The target is an FHA domain-containing protein from Betaproteobacteria.

Target sequence: MSKITITLDDEPVRDVQLVKERTTLGRRPFNDVVLENLAVSGQHACLIQHDLQVLIEDLDSTNGTYVNGRSVKKQKLQNGDTVEIGKFKIKFVDESESEDEAAGPQGLTVSAGFPESAGRSDPSAVLQGYIKVVSGAAIGRELPLTKTVTTFGKPGVAVAAITRSDDNYFVHHVEGVDAPLLNGTAVGKALTPLQPGDQVTLNGTILQFFQR

Starting binder sequence: SPPYYPGLFFFVFPNLEGPEDFILEVYSEEEITEEEYDRIYEEAYELAERVLEEVRRLLEELRRQ

All structures and binding outcomes here are computational estimates, and none has been measured.

Q: Good or bad for predicted binding: the binder mutations F13M, I23R and Y27E?

A: Bad, so the starting design remains the reference. Binder Phe13 rests against target Leu143 and Thr150, whereas methionine only grazes the surface, probably costing hydrophobic contact. Glu27 forms a salt bridge with target Arg141 but gives up tyrosine's contact with Ala137. Binder Arg23 stays off the target.

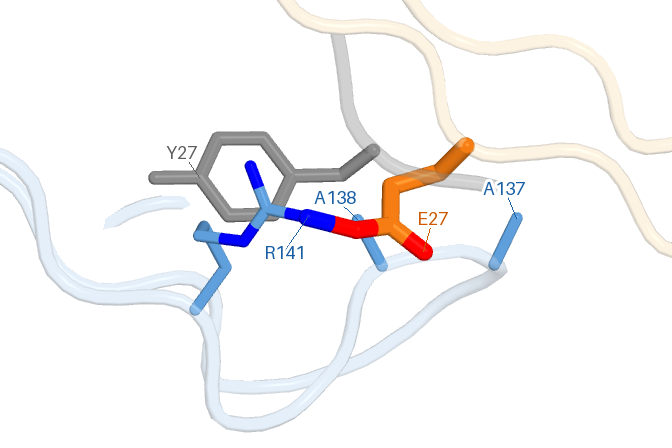
Y27E beside target Ala137, Ala138 and Arg141, with the old side chain gray, the new one orange and target residues blue. In every panel, a dashed line is a polar contact in that particular model; some don't hold up in repeat predictions, and the text doesn't count them.

Q: Where is the F10R, E20K, L24I, E43Q variant predicted to stand relative to the reference?

A: Far behind. Phe10, in the binder's first strand, lies against target Phe152, Pro155 and Val159 and makes a backbone hydrogen bond with Gly153. Arginine keeps none of this, plausibly because charge suits that nonpolar patch poorly. The other new residues only brush the target, and the binder docks differently.

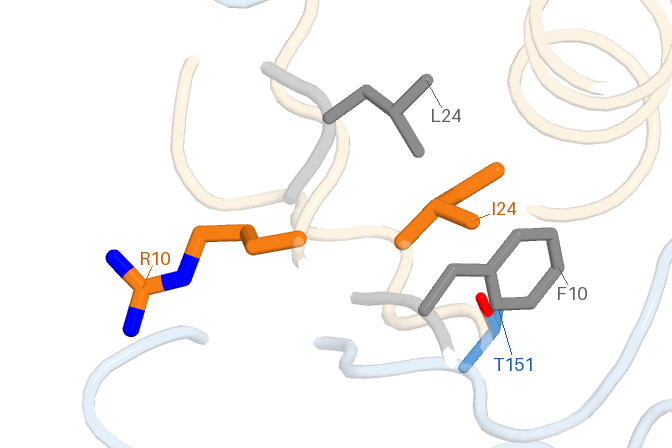
F10R and L24I near target Thr151, with the old binder overlaid on the new pose.

Q: Characterise the predicted binding outcome of P3M, L24E, S28Y and Y37E.

A: Greatly impaired binding. None of the replaced residues has a firm target contact, and Glu37 gains a salt bridge with target Arg28. However, the binder moves, losing the backbone bond from its Phe10 to target Gly153. The damage may be indirect, arising from a disturbed binder fold.

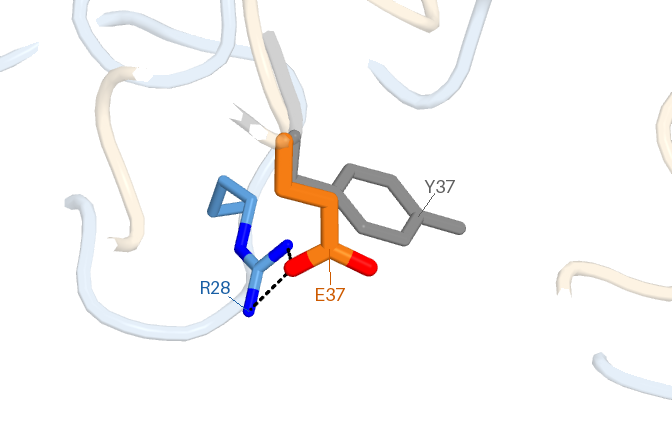
Y37E near target Arg28, with the old binder overlaid on the new pose.

Q: Good or bad for predicted binding: Y4D with P14Y?

A: Good, and this variant becomes the reference. Pro14, in the first strand, touches only target Val149. Tyr14 keeps that contact, adds backbone hydrogen bonds with Thr148 and Val149, and both touches and hydrogen-bonds to Thr151. Proline lacks a backbone NH, so replacing it probably extends strand pairing. Binder Asn15 also engages target Lys147 and Thr148, while Asp4 gives up tyrosine's contacts with Lys154 and Val157.

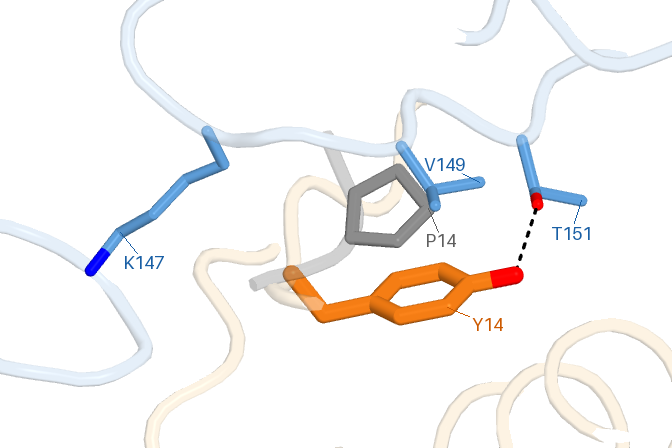
P14Y beside target Lys147, Val149 and Thr151.

Q: Where do predictions place D21R, E35K and L47F relative to the reference?

A: Behind it. Arg21 forfeits aspartate's salt bridge with target Lys147. In the helix, Phe47 reaches beyond leucine's partners, target Thr151 and Val159, to Val174 and Glu175, but binder Arg50 loses its bridge to Glu175. Those lost charge pairs may outweigh the extra contact. Binder Lys35 touches no target residue.

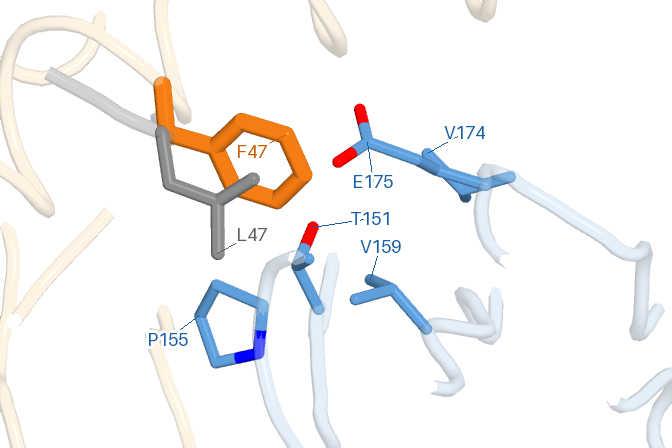
L47F among target Thr151, Pro155, Val159, Val174 and Glu175.

Q: Characterise the computed outcome of L8M with F11H.

A: Impaired binding. Binder Phe11 occupies a hydrophobic patch formed by target Val133, Leu143, Phe152 and Leu207. The more polar histidine retains only Leu143, a likely source of the loss. Met8, like the leucine before it, merely skims target Lys154.

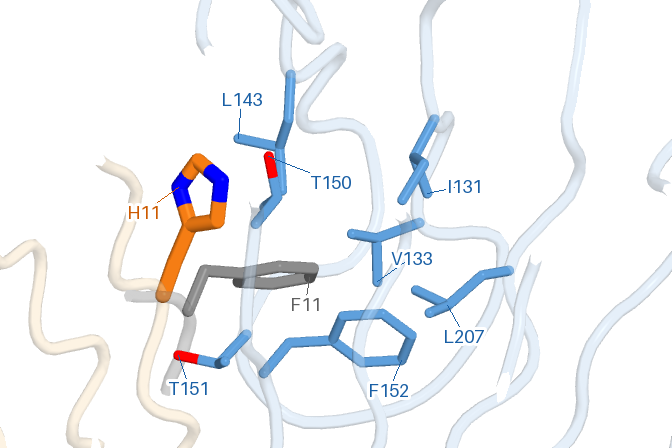
F11H among target Ile131, Val133, Leu143, Phe152 and Leu207.

Q: Good or bad for modelled binding: N15F with V51M?

A: Very bad. Phe15 trades asparagine's hydrogen bonds with target Thr148 for contact with Val149. Met51 adds target Thr151 to valine's contact with Val174. Target Gly153 and Thr151 now pair with binder Phe11 and Phe13, suggesting that the strand has slipped out of register.

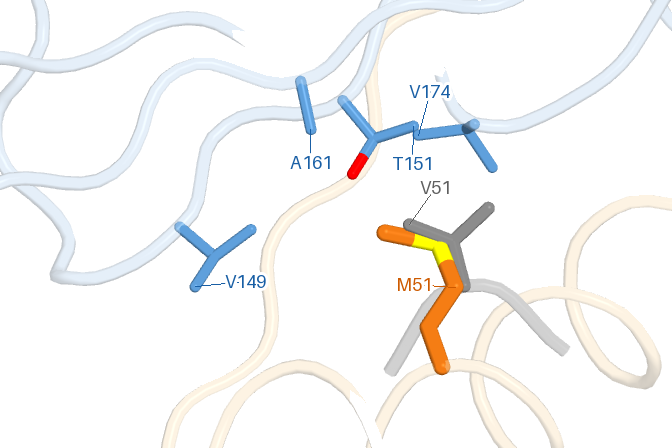
V51M among target Val149, Thr151, Ala161 and Val174.

Q: Where is the Y14E, Y27E variant expected to stand against the reference?

A: Behind it. Glu14 preserves the backbone bonds but loses tyrosine's contacts with target Val149 and Thr151, hinting that the side chain matters too. Glu27 again bridges to target Arg141 and loses Ala137, so the blame cannot be placed on either mutation alone.

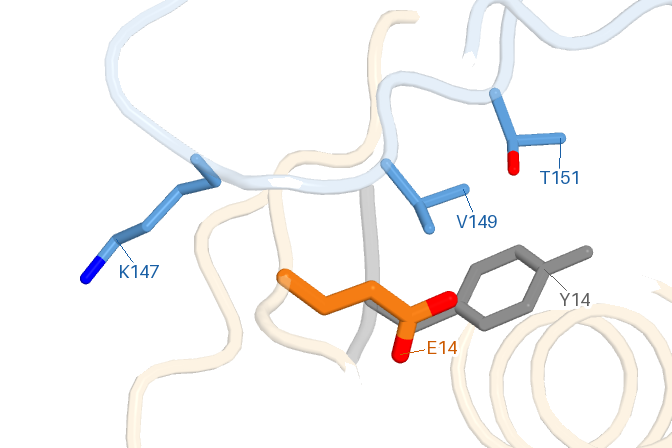
Y14E beside target Lys147, Val149 and Thr151.

Q: Characterise the predicted outcome of F11W, E25W and E34Q.

A: Essentially unchanged binding, and the reference stays. Trp11 still covers target Leu143, Phe152 and Leu207, so that patch appears to accept a larger ring. Trp25, in the second strand, swaps a salt bridge with target Arg141 for contact with Leu143. Binder Gln34 remains clear of the target.

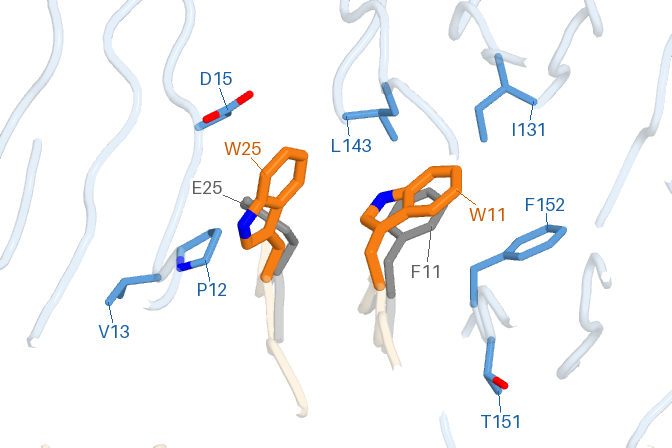
F11W and E25W near target Ile131, Leu143, Thr151 and Phe152, with the old binder overlaid on the new pose.

Q: Good or bad for predicted binding: F9T, F10L and E43I?

A: Good, and all three are carried into the new reference. Thr9 replaces phenylalanine's contacts with target Phe152, Gly153 and Thr205 with a hydrogen bond to Thr205. Leu10 keeps the Gly153 backbone bond and Pro155 contact. Ile43 settles against target Pro155, whose nonpolar ring probably suits it better than glutamate. Binder Asp4 also gains a salt bridge with target Lys154.

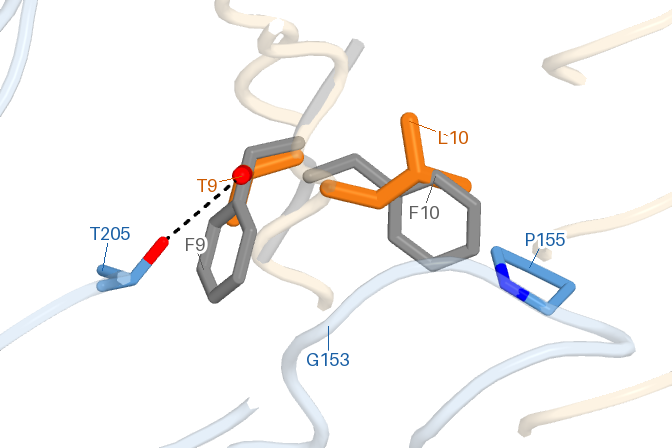
F10L and F9T near target Gly153, Pro155 and Thr205, with the old binder overlaid on the new pose.

Q: Where do predictions put F13V, Y27F, E31I and R50E relative to the reference?

A: Far behind. Val13 seems too short to maintain phenylalanine's hold on target Leu143, Lys147 and Thr150. Glu50 removes the salt bridge with target Glu175 and could be repelled by it. Phe27 keeps target Arg141 but loses Ala138, and binder Ile31 makes no lasting contact.

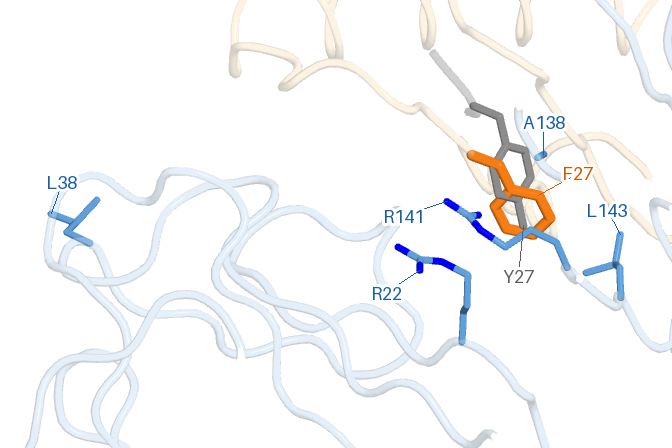
Y27F near target Ala138, Arg141 and Leu143.

Q: Characterise the modelled outcome of L10M, F11Y and E25P.

A: Impaired binding. Met10 retains leucine's contacts, Tyr11 loses only target Val133, and binder position 25 is off the target before and after. Contacts explain little here, though a hydroxyl may suit the hydrophobic patch poorly, or proline may disrupt the binder's second strand.

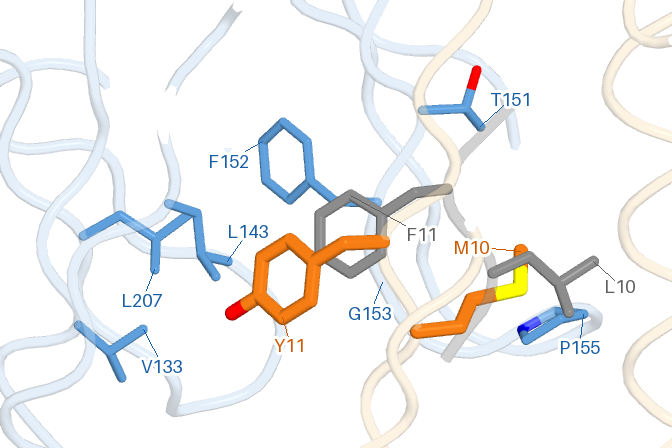
F11Y and L10M among target Val133, Leu143, Phe152, Gly153, Pro155 and Leu207.

Q: Good or bad for predicted binding: Y27L, I43M and L62V?

A: Neither, so the reference stays. Leu27 keeps target Ala138 but loses Arg141, Met43 preserves the Pro155 contact, and Val62 keeps Leu191 but loses Phe170. These binder positions seem to tolerate some nonpolar substitution.

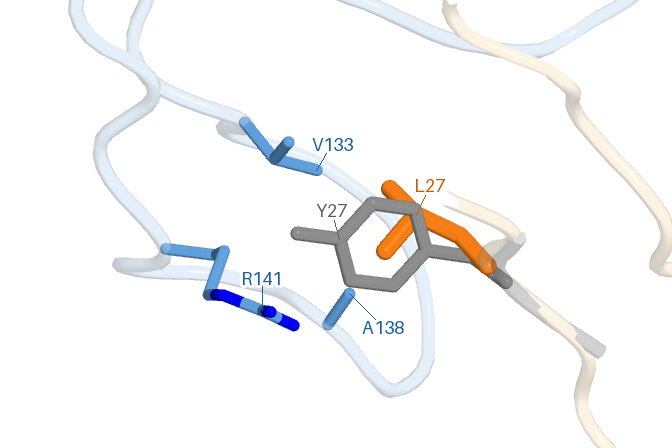
Y27L near target Val133, Ala138 and Arg141, with the old binder overlaid on the new pose.

Q: Where is the Y5F, R50K, E54M variant predicted to stand against the reference?

A: About level, and it is not kept. Lys50 maintains the salt bridge with target Glu175, suggesting that either positive side chain serves. Met54 exchanges a hydrogen bond with target His172 for contact with Val174. Phe5 makes a backbone hydrogen bond to target Lys154, which tyrosine only brushes.

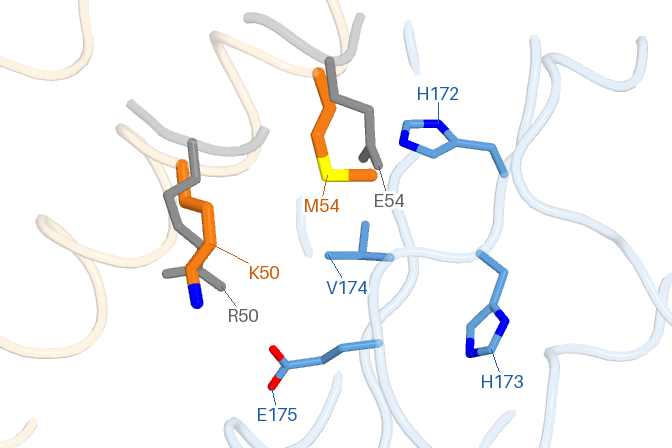
E54M and R50K beside target His172, Val174 and Glu175.

Q: Characterise the predicted outcome of N15D, E31P, E34D and E36D.

A: Improved binding, making this variant the reference. Asp15 keeps asparagine's hydrogen bonds with target Thr148 and adds a salt bridge with Lys147. Two previously unengaged binder positions join in: Pro31 meets target Glu21 and Gln49, and Asp34 bridges to Lys20. Binder Ile32 pairs its backbone with target Val19, while Asp36 stays clear. Both the new charge pairs and the wider interface may contribute.

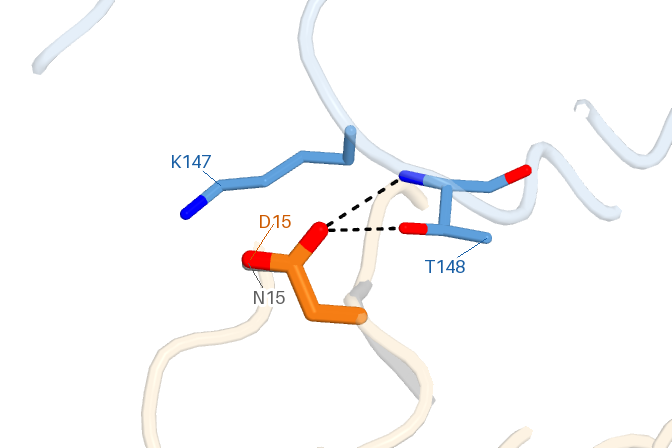
N15D beside target Lys147 and Thr148, with the old binder overlaid on the new pose.

Q: Good or bad for computed binding: P2M, L47W and L58I?

A: Bad. Met2 and Ile58 keep their predecessors' contacts, and Trp47 adds target Phe152 and Pro155. Yet binder Glu54 loses its hydrogen bond with target His172, and binder Leu62 leaves Phe170. As with phenylalanine, a bulky ring at position 47 may unsettle the helix's other contacts.

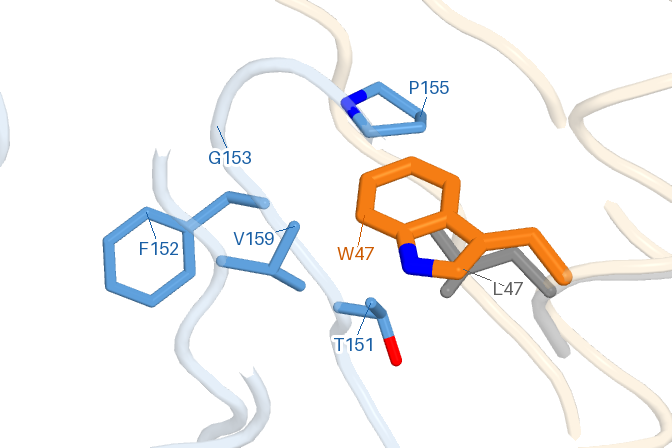
L47W among target Thr151, Phe152, Gly153, Pro155 and Val159.

Q: Where do predictions place F11I with Y27Q relative to the reference?

A: Roughly level, so the reference stays. Ile11 loses target Ile131, Leu143 and Leu207, keeping only Phe152, while Gln27 keeps only Ala138. The contacts do not explain why so much loss is tolerated, although position 11 does remain nonpolar.

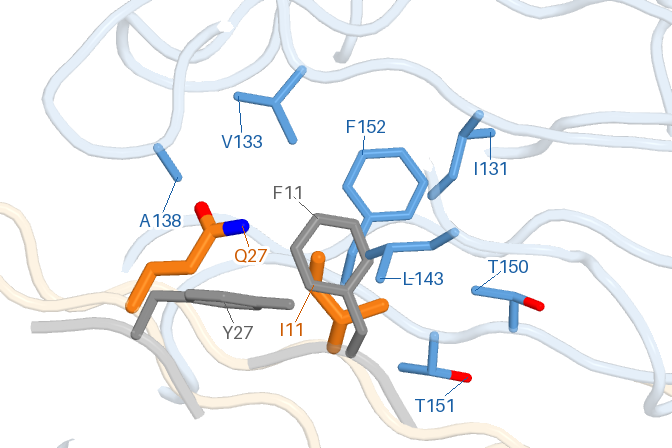
F11I and Y27Q near target Ile131, Val133, Ala138, Leu143 and Phe152.

Q: Characterise the expected outcome of P2L with Y27W.

A: Much the same binding, and neither mutation is kept. Leu2 adds target Lys154 to proline's contact with Pro155. Trp27 trades target Gln17 and Ala137 for Val133 and Leu143. Binder Val26 and Ile32 no longer rest on target Val19, perhaps offsetting any gain.

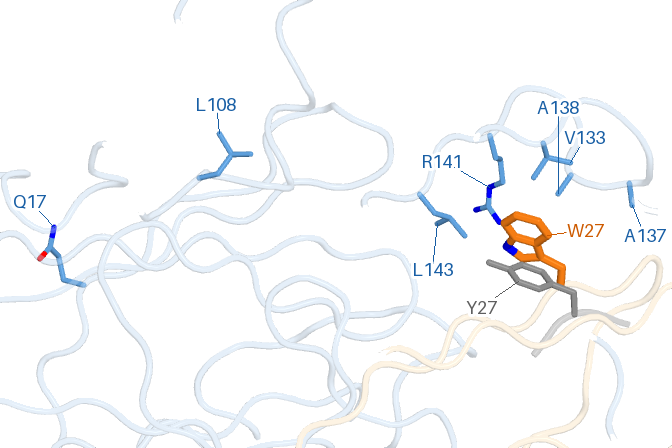
Y27W among target Gln17, Val133, Ala137, Ala138, Arg141 and Leu143.

The best design carries Y4D, F9T, F10L, P14Y, N15D, E31P, E34D, E36D and E43I. It is predicted to bind far better than the starting design, through a confidently modelled interface.

Final binder sequence: SPPDYPGLTLFVFYDLEGPEDFILEVYSEEPITDEDYDRIYEIAYELAERVLEEVRRLLEELRRQ

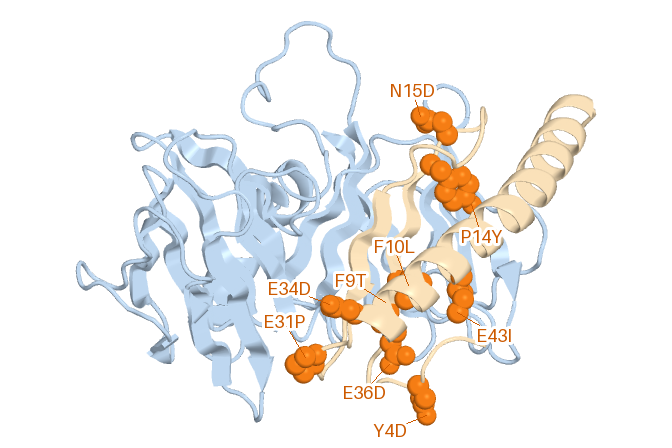
The final complex, with the target pale blue, the binder pale orange and side chains that differ from the start as orange spheres.

The predictions favor a binder whose positions 10, 12 and 14 pair through the backbone with the target stretch from Thr148 to Gly153. They favor nonpolar side chains at binder positions 10 and 11, phenylalanine at 13 against target Leu143, and tyrosine at 14 against Val149 and Thr151. Along the binder's helix, they favor a nonpolar residue at 43 against target Pro155, leucine at 47, and aliphatic residues at 51, 55, 58, 59 and 62.

Around this core, the favored charges are aspartates at binder positions 4, 15 and 34, facing target Lys154, Lys147 and Lys20, and arginine or lysine at 50, facing Glu175. Binder positions 31 to 37 extend the interface toward target Val19 and Glu21, while position 27 accepts varied side chains.

Because the mutations come in groups, individual warnings remain inferences. The predictions argue against charge at binder position 10, histidine or tyrosine at 11, nonaromatic replacements at 13, glutamate at 14, 27 or 50, losing the hydrogen bonds at 15, and bulky rings at 47.